Target, a bacterial glutaredoxin: MKDYKLFVGTVCPFCKKVENFMEEENIELEVVNINENREAMEELIEKGGKRQVPCLYHDGEYLYESDDIITFLKENK

Starting antibody Fv, with VH and VL each numbered sequentially: VH: QVQLQQSGPRLVRPSQTLSLTCAISGDSVTAKYLGWSWIRQSPSRGLEWLGRTIYNSRWYNDYAVSVKSRITVNPDTSRNQFTLQLNSVTPEDTALYYCARNDYNTDDFDIWGQGTLVTVSS VL: QSALTQPASVSGSPGQSITISCTGTSSLGEKIETVSWYQQHPDKAPKVLLYEVDKRASGVSSRFSGSKSGNTASLTISGLQAEDQADYHCSSVSAELGFVFGGGTKLTVL

The predicted pose of the binder on its target:
Amino acid sequence: MKDYKLFVGTVCPFCKKVENFMEEENIELEVVNINENREAMEELIEKGGKRQVPCLYHDGEYLYESDDIITFLKENK
Amino acid sequence: QVQLQQSGPRLVRPSQTLSLTCAISGDSVTAKYLGWSWIRQSPSRGLEWLGRTIYNSRWYNDYAVSVKSRITVNPDTSRNQFTLQLNSVTPEDTALYYCARNDYNTDDFDIWGQGTLVTVSS
Amino acid sequence: QSALTQPASVSGSPGQSITISCTGTSSLGEKIETVSWYQQHPDKAPKVLLYEVDKRASGVSSRFSGSKSGNTASLTISGLQAEDQADYHCSSVSAELGFVFGGGTKLTVL
Repeated sequence: MKDYKLFVGTVCPFCKKVENFMEEENIELEVVNINENREAMEELIEKGGKRQVPCLYHDGEYLYESDDIITFLKENK
Repeated sequence: QVQLQQSGPRLVRPSQTLSLTCAISGDSVTAKYLGWSWIRQSPSRGLEWLGRTIYNSRWYNDYAVSVKSRITVNPDTSRNQFTLQLNSVTPEDTALYYCARNDYNTDDFDIWGQGTLVTVSS
Repeated sequence: QSALTQPASVSGSPGQSITISCTGTSSLGEKIETVSWYQQHPDKAPKVLLYEVDKRASGVSSRFSGSKSGNTASLTISGLQAEDQADYHCSSVSAELGFVFGGGTKLTVL
């Protein structure tokens, strides 16, 4: 998926849920961990609006909640 | 006011299972974006996070790599509590054990139980 | 070896300011992006003071402040009081280990 980005954290079971779905469906996109990437953390807070993971950046939008992210990825596979 | 009340035995023999309970008042173990963690403290290793249980449509558990093979954290919704089970203990598991509430979004521990000193000895 | 390095002890006189550092341990390659600070009096559980580097927990005096520059976070206590004598712990989230704590700093008020 071109230009999509998934924000994740290290202690994040809901992130693993999304990543497992991506692996099962052979979906590849950029994944960034906010616990080791200051620029990603700042982007998530400032542009996404809150420090919550997982969050999917797509087409200028920031989509929160693992189940909503999975639904979006299914529909745009 | 949220309070965490710990209980459990203070002496455990090597190779046995350490079991502790944390009862929650003023909050729900299923509260959204709140995790329920166990942390221990010893003079040689300081504070160590051990594991967490958290509810979001279903239960999820996170465990520290150092204890992952021996630990289980279980919620009990009917009693509004959660437990620590640490298998196959050795004297290296002697520590002051705390339960703590974890804010999922800020990654801090904002409410702590009073602590339980557990000695692992013959 | 702790993933976060803190000085073992610091001291100060009443009314002065002191600073406690917390650095991602360089020999372990630890980077820190979020930081929390906890105060622990003898025989008491830790109490959160700060989270997300510089945000005070509810009810915490404005005498406690936090900052971060590069891979080092700092807790500053101004207007030092006898009641501030305690252990102070920093914490963060390691990319590899999850939640981690510093080794702790004993503050003595002289």

All structures and effects on binding described here come from computation, not from laboratory measurement.

## Mutant 1

What does VH D107->A do in CDR-H3?

Result: The mutant is expected to be a much weaker binder than the starting design, which remains the current lead. VH D107 forms a salt bridge with target R51. Alanine has no charge to offer, which probably explains why no reliable binding mode emerges.

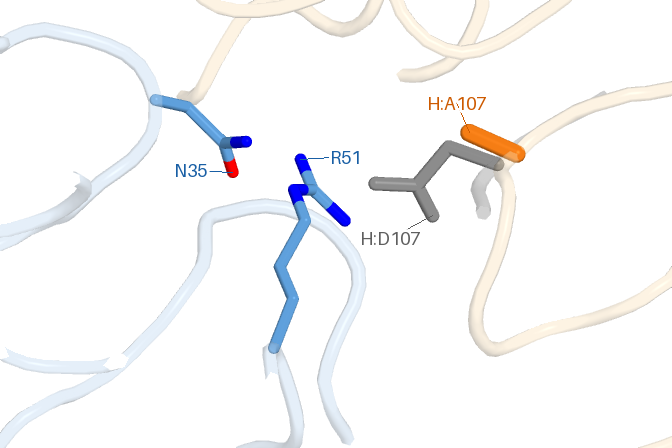
VH D107->A beside target N35 and R51, with the old side chain gray, the new one orange and target residues blue. In every panel, a dashed line is a polar contact in that particular model; only those that persist from model to model count as bonds in the text.

## Mutant 2

How does VH R52->T, in CDR-H2, fare?

Result: It is predicted to be highly deleterious. VH R52 hydrogen-bonds to the backbone of target V11. Threonine is probably too short to reach it, and the antibody's placement becomes uncertain.

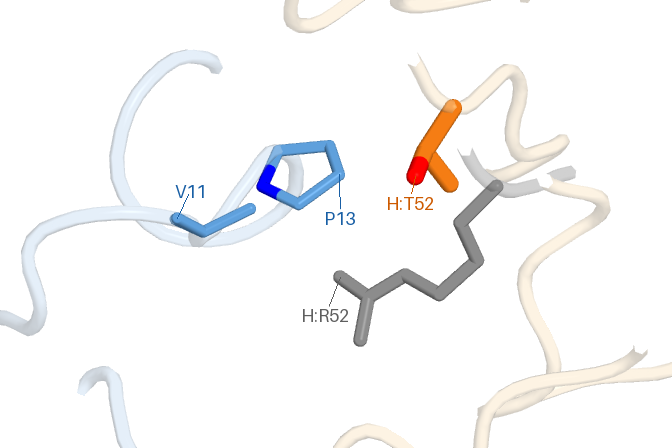
VH R52->T with target V11 and P13.

## Mutant 3

What about an aromatic residue there, VH R52->Y?

Result: The modelled interaction again gets much weaker, with no dependable arrangement of the complex. Neither a small nor a large hydroxyl-bearing residue replaces arginine, suggesting that the bond to target V11 needs its flexible reach and guanidinium group.

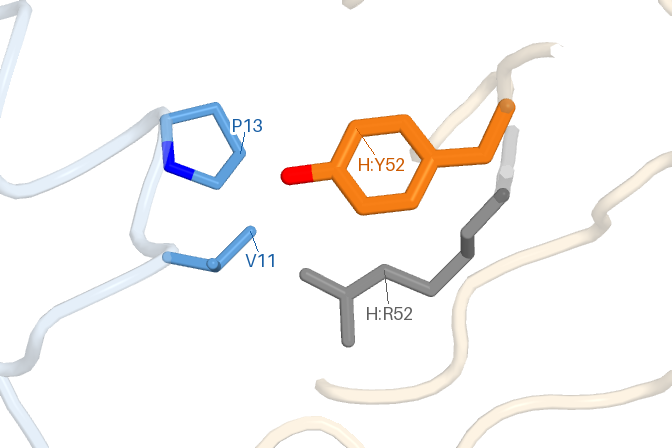
VH R52->Y with target V11 and P13.

## Mutant 4

What follows from VH N105->F in CDR-H3?

Result: This mutation is expected to reduce affinity. VH N105 rests against target Q52 while its backbone hydrogen-bonds to target R51. Phenylalanine keeps those backbone atoms, but its ring may fit poorly among polar neighbours. Its own contacts cannot be assigned reliably.

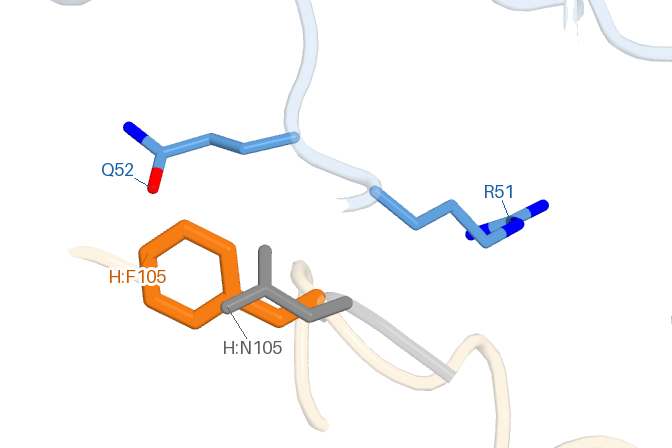
VH N105->F with target R51 and Q52.

## Mutant 5

How does CDR-H2 respond to VH N56->R?

Result: The change is predicted to be very harmful. VH N56 lies against target F14, whereas the mutant has no well-defined bound position. A long, charged side chain may be hard to accommodate beside that hydrophobic ring.

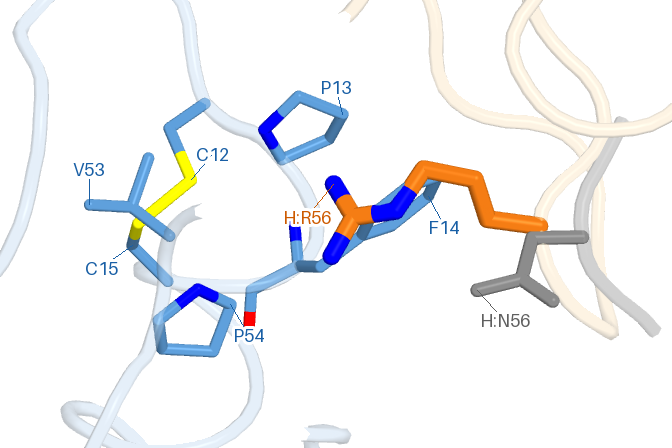
VH N56->R near target residues including P13, F14 and V53.

## Mutant 6

What happens when CDR-L3 receives both VL A95->P and VL F99->Y?

Result: Together they are expected to reduce affinity sharply. VL A95 touches target E36 and VL F99 touches target V11, but the mutant cannot be placed with confidence. Proline may distort the loop, or the added hydroxyl may suit the valine poorly; their effects cannot be separated.

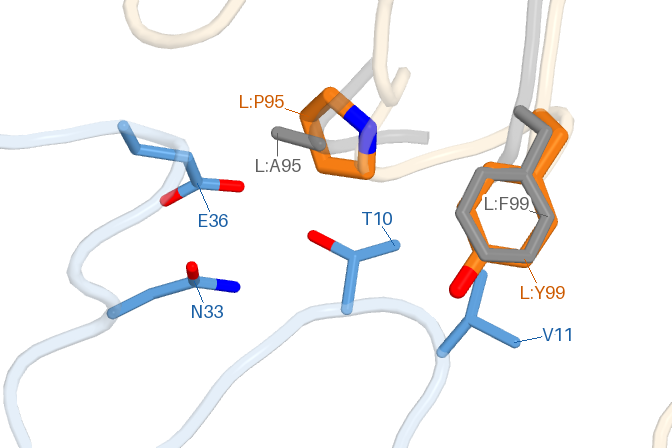
VL A95->P and VL F99->Y with target T10, V11, N33 and E36.

## Mutant 7

What is the effect of VL T34->S in CDR-L1?

Result: It is predicted to be beneficial, and this mutant replaces the starting design as the current lead. Threonine only grazes target R51, and serine grazes target M41 and R51. Losing a methyl group may let the loop settle, but such faint contacts do not explain the gain.

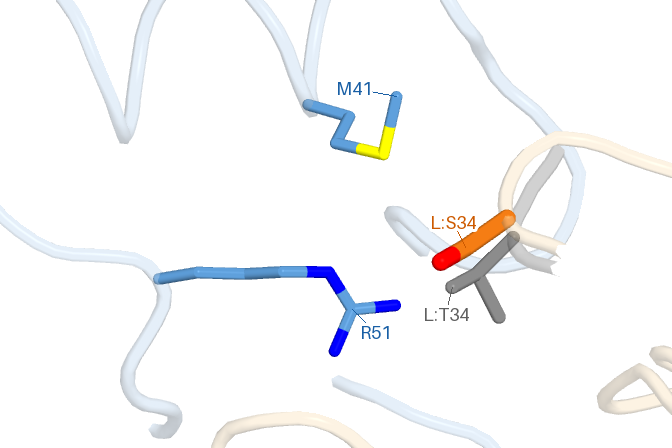
VL T34->S with target M41 and R51.

## Mutant 8

How does VH Y104->F, in CDR-H3, compare with the current lead?

Result: A much weaker binder is expected, so tyrosine stays. VH Y104 packs against target F14 and hydrogen-bonds to the backbone of target V53. Phenylalanine lacks only the hydroxyl, yet yields no convincing complex, which points to that hydrogen bond as an anchor.

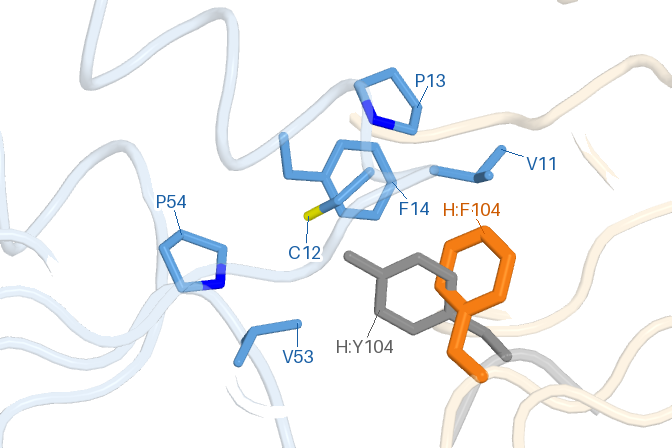
VH Y104->F near target residues including C12, F14 and V53.

## Mutant 9

What does VL E33->Q do in CDR-L1?

Result: The modelled interaction gets far weaker, and the mutation is dropped. In the current lead, VL E33 lies along target N35, E36, N37, R38 and M41. Glutamine has a similar shape but leaves the binding mode unresolved. Lost attraction to target R38 might contribute, although no salt bridge is seen.

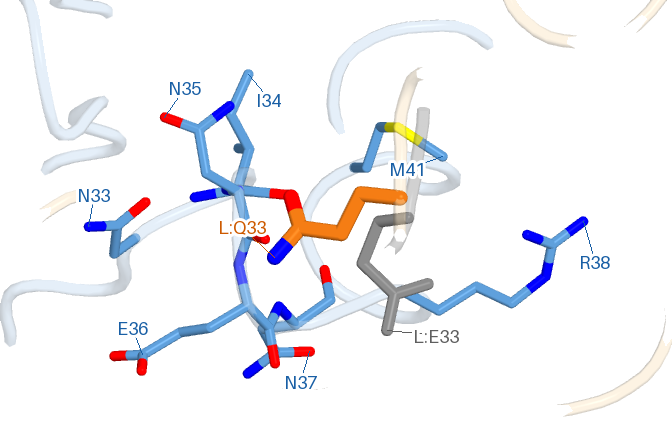
VL E33->Q near target residues including N35, E36, R38 and M41.

## Mutant 10

How does VL K55->L, in CDR-L2, turn out?

Result: It is expected to enhance affinity and joins VL S34 in the current lead. Lysine has no consistent target partner, while leucine brushes the hydrophobic target I45.

The benefit may be largely indirect. VH D107 and VL S34 gain hydrogen bonds to target N35, and VH Y33 now packs against target E65. Meanwhile, VH W49 loses its packing with target V11, VH D62 with target P13, and VL E33 with target N35.

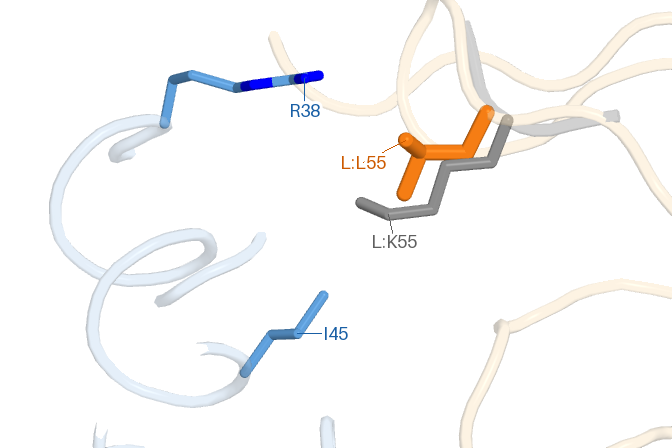
VL K55->L with target R38 and I45.

## Mutant 11

Back in CDR-L1, what comes of VL E33->A?

Result: The mutation is predicted to be deleterious and is not kept. VL E33 now packs only against target E36, and so does alanine, so the contacts leave the loss unexplained. Both alanine and glutamine remove a negative charge, hinting that charge matters here.

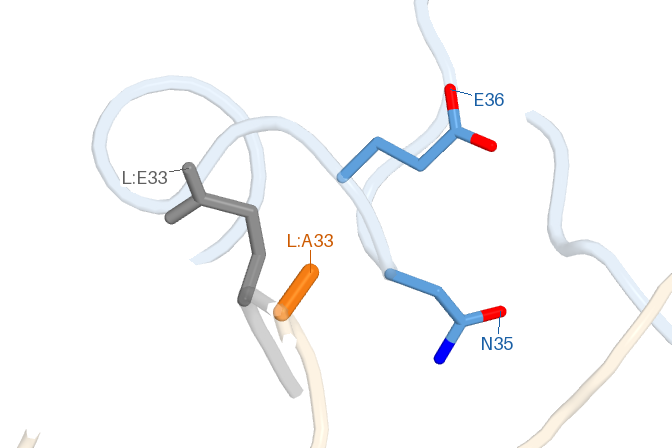
VL E33->A with target N35 and E36.

## Mutant 12

What does VH Y104->H do in CDR-H3?

Result: This mutant is expected to be a stronger binder and becomes the current lead. Histidine keeps the contact with target F14 and the hydrogen bond to the target V53 backbone, trading packing against target V53 for target C12. VL V93 also loses its packing with target V11. Unlike phenylalanine, histidine can donate a hydrogen bond, and its smaller ring may fit better than tyrosine's.

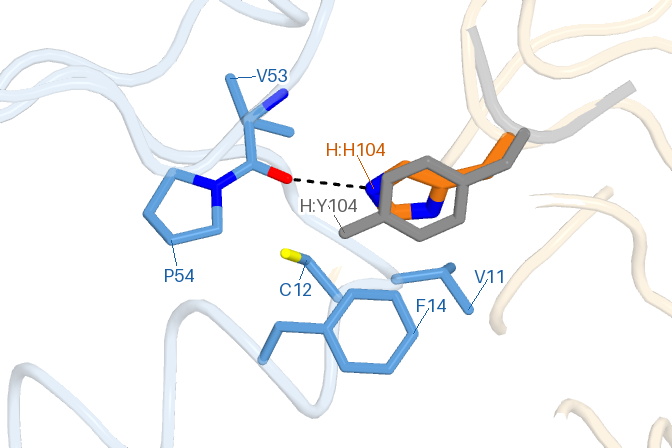
VH Y104->H near target residues including C12, F14 and V53.

## Mutant 13

How does VH Y33->R fare in CDR-H1?

Result: It is predicted to be severely harmful. VH Y33 sits against target F14, Q52 and E65, hydrogen-bonding to the latter two. Arginine retains only the packing with target Q52 and, despite its charge, forms no salt bridge with target E65. VH N105 also loses its hydrogen bond to target Q52.

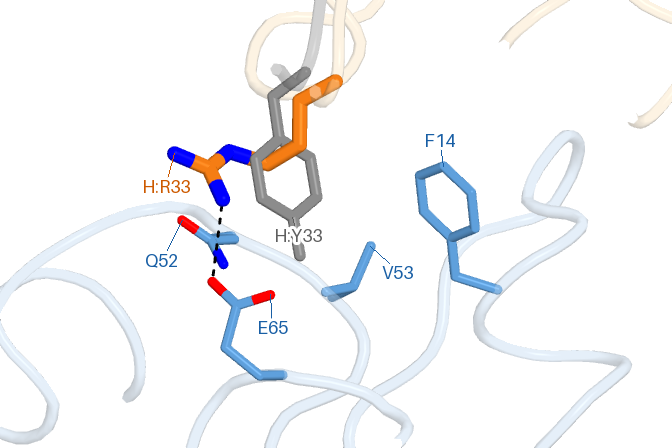
VH Y33->R with target F14, Q52, V53 and E65.

## Mutant 14

And a small residue there, VH Y33->S?

Result: The modelled interaction gets weaker, though less so than with arginine, and tyrosine stays. Serine scarcely reaches target Q52, and VH N105 again loses its bond to that residue. A new hydrogen bond from VH Y60 to target K17 may soften the loss. A hydroxyl apparently needs the ring to position it.

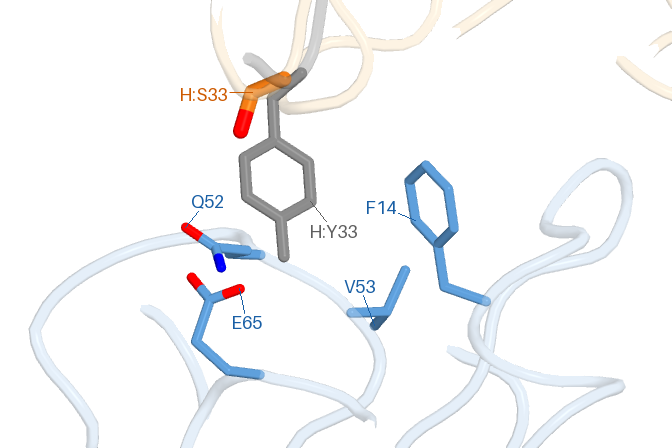
VH Y33->S with target F14, Q52, V53 and E65.

## Mutant 15

What is the effect of VL V93->Y in CDR-L3?

Result: It is expected to reduce affinity greatly, so valine is retained. Valine touches target T10 and N35, whereas tyrosine touches target T10 and V11. The ring may crowd CDR-H3: VH D107 loses its hydrogen bond to target N35, and VH N105 loses both its packing with target R51 and its bond to target Q52.

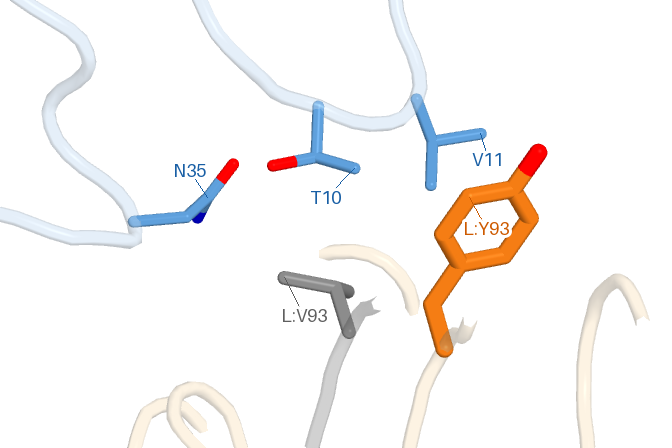
VL V93->Y with target T10, V11 and N35.

## Mutant 16

What happens with VH R58->Q in CDR-H2 plus VL V53->L in CDR-L2?

Result: The pair is predicted to be helpful, and both enter the current lead. VH R58 has no stable target contact, while glutamine lightly touches target K17. At VL position 53, valine and leucine both skim target R38. VL V93 regains its packing with target V11, but these small shifts explain little, and neither mutation can be credited alone.

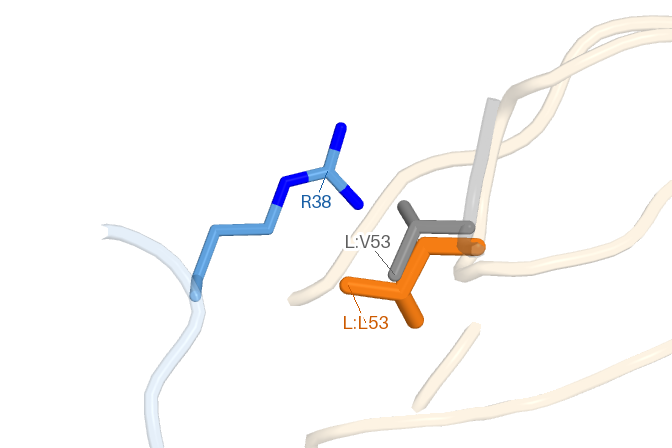
VL V53->L with target R38.

## The resulting design

Mutant 16 is the best overall and is expected to be a much stronger binder than the starting design. It carries VH R58->Q, VH Y104->H, VL T34->S, VL V53->L and VL K55->L.

Its sequence: VH: QVQLQQSGPRLVRPSQTLSLTCAISGDSVTAKYLGWSWIRQSPSRGLEWLGRTIYNSQWYNDYAVSVKSRITVNPDTSRNQFTLQLNSVTPEDTALYYCARNDHNTDDFDIWGQGTLVTVSS VL: QSALTQPASVSGSPGQSITISCTGTSSLGEKIESVSWYQQHPDKAPKVLLYELDLRASGVSSRFSGSKSGNTASLTISGLQAEDQADYHCSSVSAELGFVFGGGTKLTVL

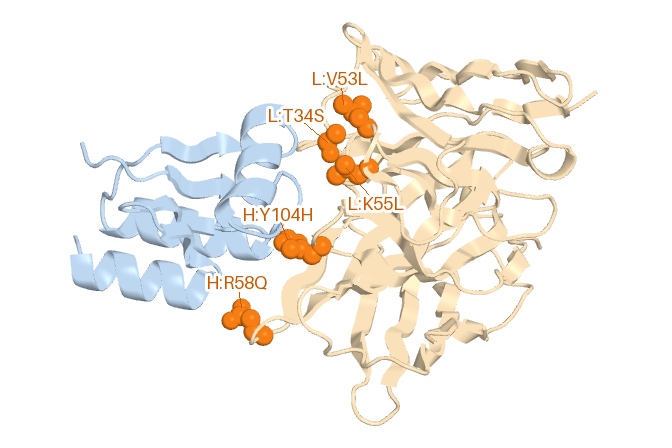
The whole final complex, with the target pale blue, the binder pale orange and side chains that differ from the start as orange spheres.

## What this target wants

Around target F14, the predictions favor rings that also form hydrogen bonds: VH H104 to the target V53 backbone, and VH Y33 to target Q52 and E65. VH I54, N56 and Y60 complete the packing against target F14.

They also favor complementary charges. VH D107 and VL E52 pair with target R51, VL D54 with target R38, and VH K32 with target E65. Compact residues suit the nearby surface, with VH N105 at target Q52 and VL S34 and V93 at target N35, while VL F99 covers target V11. At the edge, leucine is preferred to lysine near target I45.

The predictions argue against removing the charge of VH D107 or the hydrogen-bond donor at VH position 104, swapping VH Y33 for arginine or serine, and adding bulk at VH N56, VH N105 or VL V93. They also favor keeping VH R52 and VL E33, although the final contacts do not show why.